# Side-chain substitutions in a minibinder against a phage head-tail adaptor

The target is a phage head-tail adaptor from Actinomycetes, or possibly one domain of it. The site lies mainly on its β-strands and neighboring loops, where nonpolar side chains sit among charged ones, most of them acidic.

Target sequence: MASLGSMRTTIDLIQPTVVRDKAGFTTTRDEVKATVRAQIEVRHASSAWVNRAAYSKADVLFRIRSFPGLSVTTDMEISGPDGRYVIDAVEVIGRYVEILAHQITPEGR

Starting minibinder, 68 residues: ESEMLRLLRAFLEELLRRGQLGRKQKEIIERFRGVAAAEGVPFDAEQEAEAKREAFRFMVREYRRANQ

Predicted complex (target, then binder):
Amino acid sequence: MASLGSMRTTIDLIQPTVVRDKAGFTTTRDEVKATVRAQIEVRHASSAWVNRAAYSKADVLFRIRSFPGLSVTTDMEISGPDGRYVIDAVEVIGRYVEILAHQITPEGR
Amino acid sequence: ESEMLRLLRAFLEELLRRGQLGRKQKEIIERFRGVAAAEGVPFDAEQEAEAKREAFRFMVREYRRANQ
């Protein structure tokens, strides 16, 4: 149960779009779909994390308010103050959207 | 509990046992659609929405257990 006071981190919801040029090369273009405040539950870097890496790749659970016209999908990514995340799972729960995500490297995405 | 949900939980537990729960929810649901079809379990749009919710709850439970 997240309160508005716990939603203190600003994140961008990003839709990567693959664009092909006339030579057939592809590139990725980022579209910011929304900038929102989020509650962040970070994974504790414990023995459970080390022993269960193949189990789940999620590093973080984000929680944001649901808004009309906002649709978060697993094709999207999140850009936050500490880096970029790939979304693994999404669900609307009441007035909130909960998002499981894992961090990607800056060069590898 | 519906037959679909029982089948889904068994499927999710198998993915967990094999270390394959790290797949995207979208991919998990598409694989489950095939399992449901093979078992003759109906899987319409309402059941798919329910399956997505249950899969998410399962994934969050395992995420939180991994944090202990």

All structures and binding effects described here are computed predictions, not experimental findings.

In the starting model, binder helix 3 lays Phe56, Met59, Val60 and Tyr63 across a surface that includes target Leu61, Ala89 and Leu100. Binder Lys24, Gln25 and Lys26, where a loop enters helix 2, meet the target around Thr74 and Asp88. Substitutions always refer to the binder, and each design is built on and compared with the best design so far.

## Helix 3 and the start of helix 2

Arg64Tyr is predicted to be unfavorable for binding. Binder Arg64, on helix 3, forms a salt bridge with target Glu41, which a neutral tyrosine cannot reproduce. That loss is a plausible cause, although the variant cannot be placed reliably on the target.

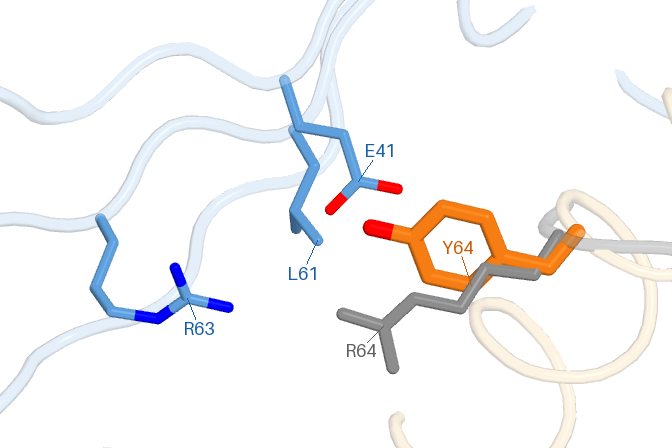
Arg64Tyr overlaid on the earlier pose, with the old side chain gray, the new one orange, and target Glu41, Leu61 and Arg63 blue. Throughout, dashed lines are the polar contacts of just the one model drawn; the discussion ignores those that don't recur across predictions.

Our calculations indicate that Lys26Asp + Lys52Arg favors complex formation. On helix 2, position 26 trades a salt bridge with target Asp75 for a hydrogen bond to target Thr74. On helix 3, position 52 only grazes target Glu91 as either lysine or arginine. Neither substitution can be credited alone, and both are carried forward.

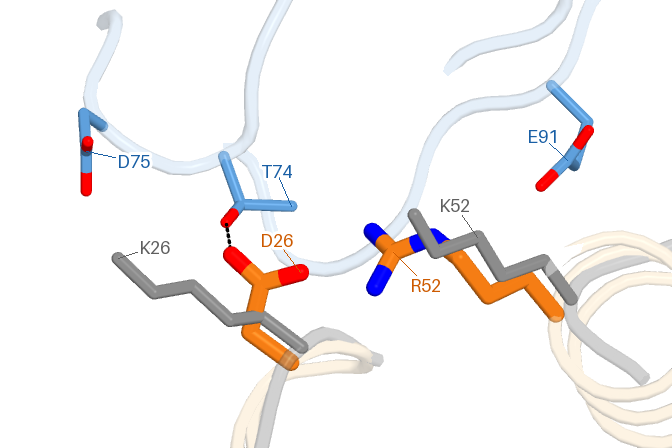
Lys26Asp + Lys52Arg with target Thr74, Asp75 and Glu91.

Phe56Leu is expected to leave the binder far less able to bind. The phenylalanine ring spans target Ala89, Val90, Glu91, Ile93, Glu98 and Leu100, whereas the leucine variant has no dependable binding geometry. A smaller, branched side chain probably cannot cover this broad stretch of sheet.

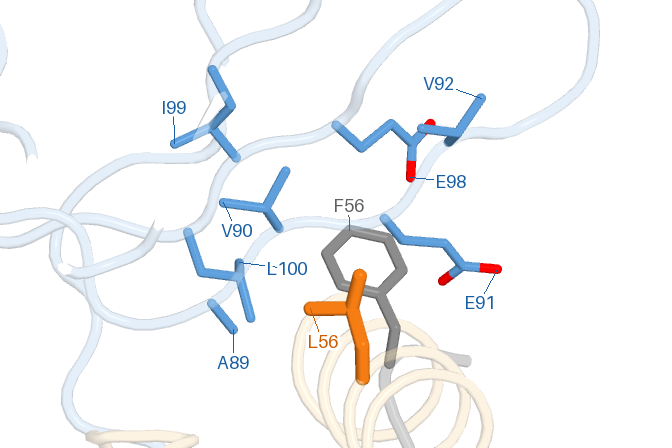
Phe56Leu with target Ala89 to Val92 and Glu98 to Leu100.

Grafting Arg52Asn onto the best design so far greatly loosens its predicted grip. Arg52 makes only marginal contact with target Glu91, and the variant's placement is uncertain, so the contacts do not explain an effect this large. Loss of positive charge near an acidic surface may contribute.

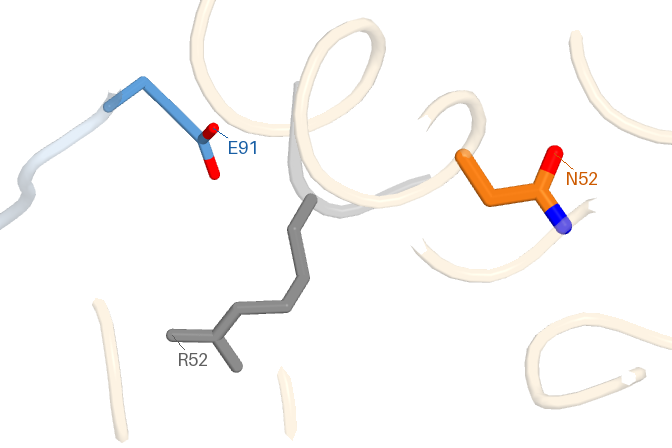
Arg52Asn overlaid on the earlier pose, beside target Glu91.

For Gln25Met + Glu62Asp, the computed effect on binding is unfavorable. Met25 retains the backbone hydrogen bond with target Asp88 and the contact with Ala89, but lacks the glutamine's hydrogen bonds to target Glu91 and the Val90 backbone. Position 62 has no consistent target contact in either form. The binder shifts, and its Asp26, Met59 and Tyr63 lose interactions. The missing amide is a likely cause, though this design does not isolate it.

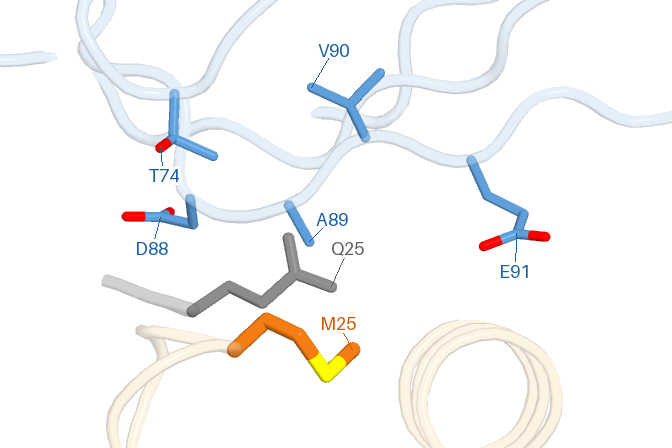
Gln25Met with target Thr74, Asp88, Ala89, Val90 and Glu91.

The calculations indicate that Arg64Glu disfavors complex formation. The salt bridge with target Glu41 disappears, and the glutamate merely brushes target Arg43. In the shifted pose, binder Arg23 and Lys24 gain polar contacts while Gln25, Phe56 and Tyr63 lose some of their interactions. Together with Arg64Tyr, this suggests that a positive charge opposite target Glu41 is useful.

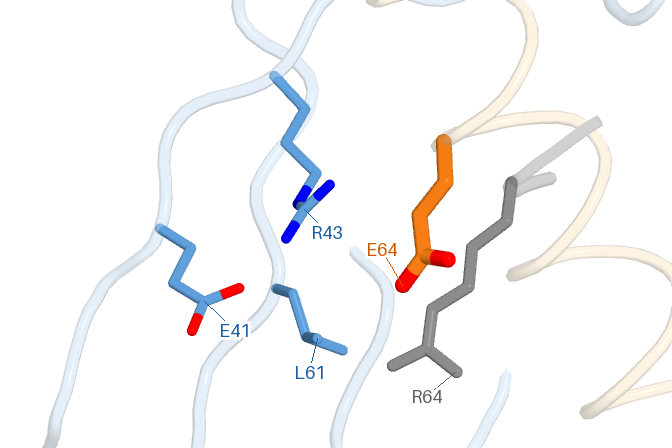
Arg64Glu with target Glu41, Arg43 and Leu61.

## The aromatic positions of helix 3 and their neighbors

Tyr63Phe is expected to leave the binder far better able to bind. Removing the hydroxyl gives up a hydrogen bond to the backbone of target Glu41, but the ring still rests against target Glu41, Arg43, Ala58 to Leu61, and Leu100. Binder Arg64 and Ala66 gain close contacts with target Glu41 and Arg43, respectively. The hydroxyl may cost more to strip of water than its hydrogen bond returns. Phe63 is carried forward.

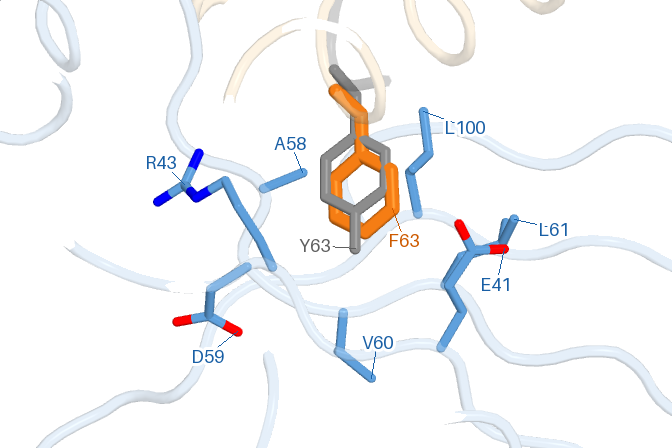
Tyr63Phe with target Glu41, Arg43, Ala58 to Leu61, and Leu100.

Introducing Phe56Met into the best design so far loosens its modelled grip. Methionine reaches most of the ring's partners but misses target Ile93. Elsewhere, binder Gly22 and Lys24 lose hydrogen bonds to the target backbone, despite some new packing by Lys24 and Met59. As with leucine, hydrophobicity alone appears not to replace a broad, rigid ring.

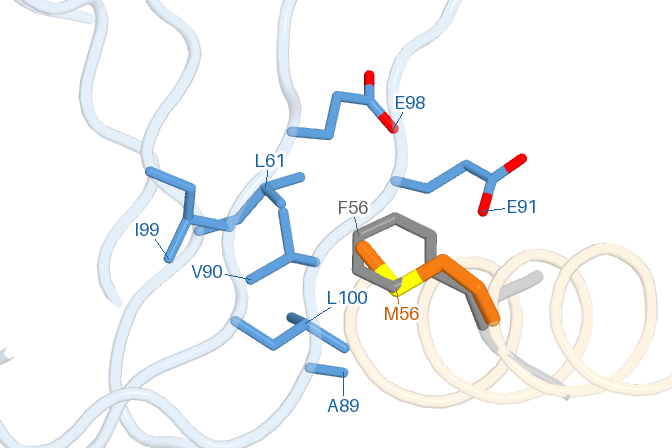
Phe56Met with target Leu61, Ala89 to Glu91, and Glu98 to Leu100.

The predicted effect of Arg52Phe is strongly unfavorable for binding. In the best design so far, Arg52 now forms a salt bridge with target Glu91, while the phenylalanine variant yields no trustworthy pose. A small polar residue and a large aromatic one both fare badly here, which points to the charge as the useful feature.

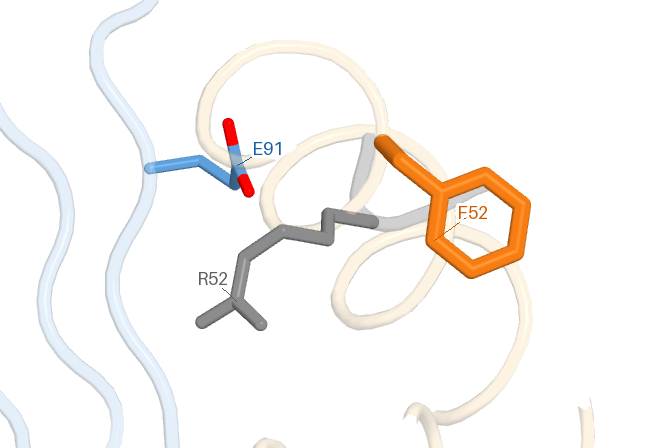
Arg52Phe overlaid on the earlier pose, beside target Glu91.

Our calculations indicate that Arg53Asn disfavors complex formation. Arg53 hardly reaches target Glu91, whereas asparagine lies against it and forms a hydrogen bond. These added contacts do not explain the result. Longer-range attraction between arginine and the acidic surface may be worth more.

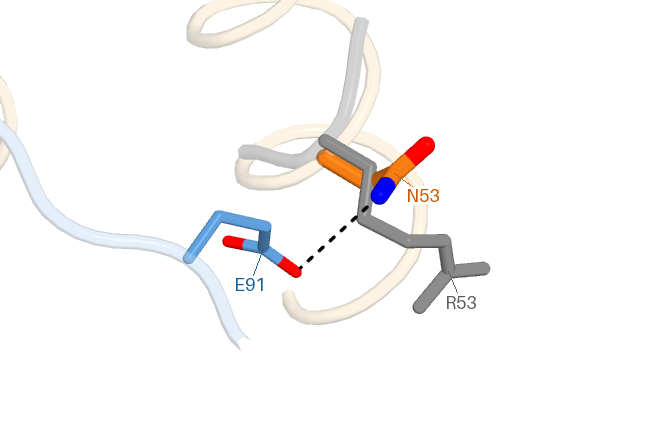
Arg53Asn with target Glu91.

## The loop before helix 2 and the face of helix 3

Gln20Glu is predicted to leave the binder better able to bind. This loop residue goes from a glancing contact with target Ala54 to no persistent contact, and the pose shifts. Binder Arg23 gains a salt bridge with target Asp59 and settles against target Asp88 and His102. Binder Gly22 and Lys24 lose their hydrogen bonds to target Tyr55 and Thr74, and Phe63 leaves target Ala58. The benefit therefore seems indirect, perhaps arising through Arg23. Glu20 is carried forward.

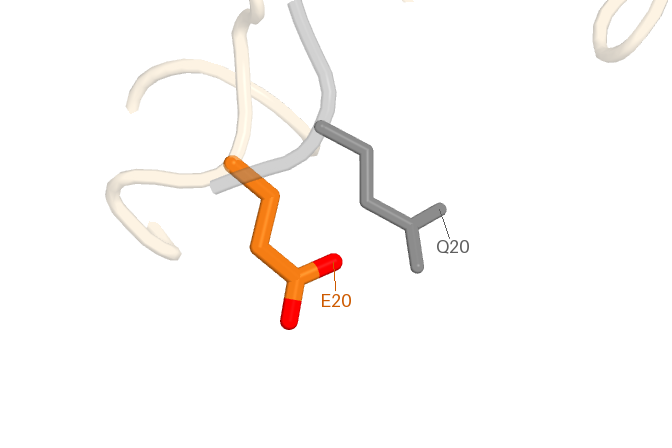
Gln20Glu, with no target residue near enough to be drawn.

Adding Arg53Leu to the best design so far sharply weakens its predicted hold. The arginine only skims target Glu91, and the variant has no well-defined pose, so the contacts offer little explanation. Like asparagine, leucine removes a positive charge.

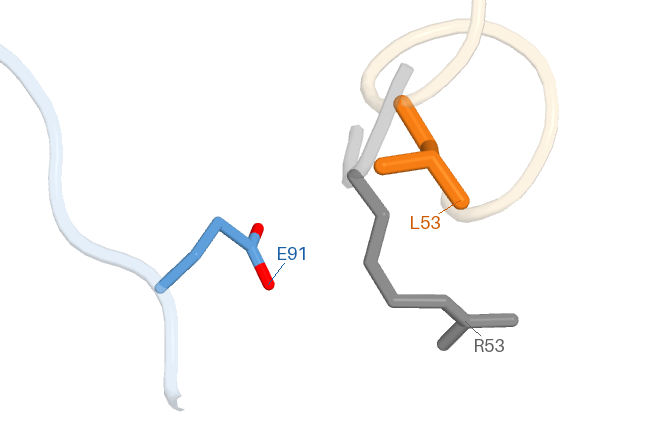
Arg53Leu overlaid on the earlier pose, beside target Glu91.

For Leu8Val + Arg53Leu, the computed effect on binding is roughly neutral. Leu53 here lies against target Glu91 and Ile93. The pose shifts, restoring binder Lys24's hydrogen bond to target Thr74 and Phe63's contact with target Ala58, but removing the Arg23 interactions. Comparison with Arg53Leu alone suggests that Leu8Val offsets the penalty, presumably indirectly, since position 8 on helix 1 makes no lasting target contact. A charge at position 53 is thus not always required. The pair is not carried forward.

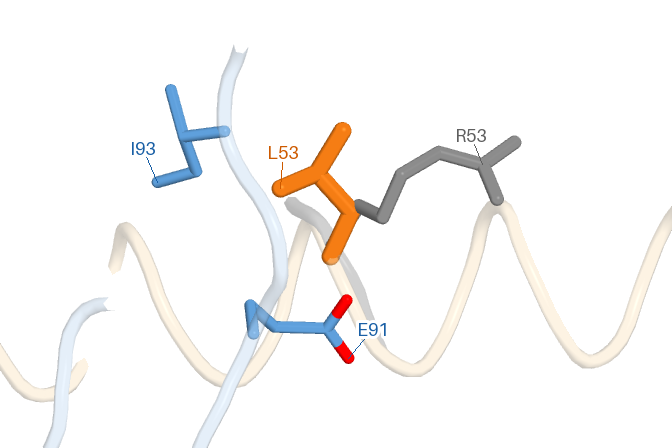
Arg53Leu in the Leu8Val + Arg53Leu design, with target Glu91 and Ile93.

The calculations indicate that Val60Phe strongly disfavors complex formation. Both side chains touch target Leu61 and Leu100, so the ring finds no new partner. The binder moves, regaining the Lys24 hydrogen bond but losing Arg23's contacts with target Asp59, Asp88 and His102. The extra bulk probably displaces the helix from a surface that valine already fits.

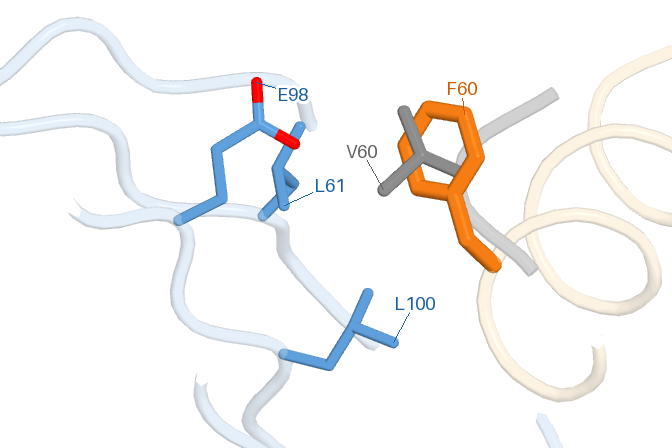
Val60Phe with target Leu61, Glu98 and Leu100.

## Polar groups on helices 2 and 3

Gln25Ile is expected to leave the binder less able to bind. Like methionine, isoleucine keeps the backbone pairing with target Asp88 and the contact with Ala89, but loses the hydrogen bonds to target Val90 and Glu91. The pose shifts, and binder Phe63 parts from target Val42. This single substitution supports the inference that the glutamine amide helps secure the binder along this strand.

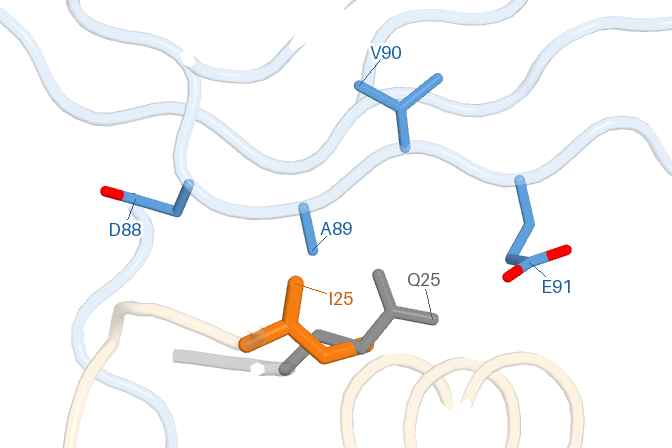
Gln25Ile with target Asp88, Ala89, Val90 and Glu91.

Grafting Phe63Tyr onto the best design so far greatly loosens its computed grip. The restored tyrosine hydrogen-bonds to the backbones of target Glu41 and Asp59 and touches Ala58, but loses contact with target Val42 and Leu61. Binder Ala66 also separates from target Arg43. In agreement with Tyr63Phe, a nonpolar ring appears to suit this pocket better, even though the hydroxyl finds partners.

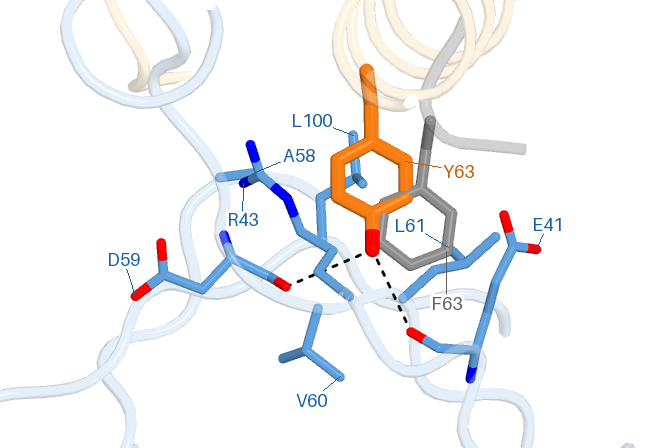
Phe63Tyr with target Glu41, Arg43, Ala58 to Val60, and Leu100.

Asp26Asn is predicted to be strongly unfavorable for binding. The hydrogen bond to target Thr74 survives, but the pose shifts and binder Arg23 loses target Asp59, Asp88 and His102. Because the two side chains are similar in shape, the negative charge may help position the adjacent loop. The local contact alone does not explain the result.

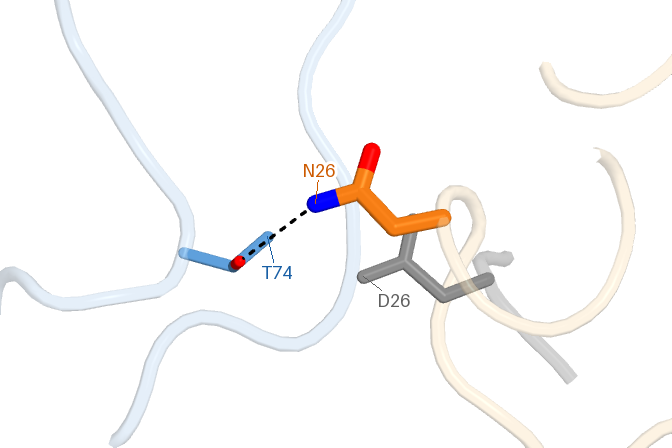
Asp26Asn with target Thr74.

## The whole interface

The best design overall carries Gln20Glu + Lys26Asp + Lys52Arg + Tyr63Phe. It is predicted to bind far better than the starting design, and its interface is modelled with confidence.

Final sequence: ESEMLRLLRAFLEELLRRGELGRKQDEIIERFRGVAAAEGVPFDAEQEAEARREAFRFMVREFRRANQ

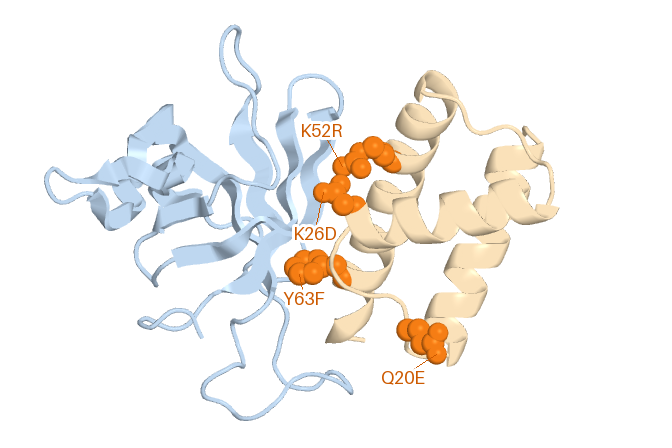
The final complex, with the target pale blue, the binder pale orange, and the side chains that differ from the start as orange spheres.

The predictions favor a binder with a nonpolar helical face over target Leu61, Ala89 and Leu100. That face has phenylalanine at positions 56 and 63 and a compact valine at 60, alongside Met59. Around it, they favor arginine at 52 and 64 opposite target Glu91 and Glu41, a glutamine at 25 that hydrogen-bonds to the target strand, and aspartate at 26 beside target Thr74. Glutamate at 20 is also preferred, in a pose that brings binder Arg23 to target Asp59.

The predictions argue against a hydroxyl on the ring at 63, aliphatic replacements at 56, a bulky ring at 60, nonpolar side chains at 25, and removal of the charge at 26, 52 or 64. Arginine is the safer choice at 53, where leucine is tolerated only together with Leu8Val.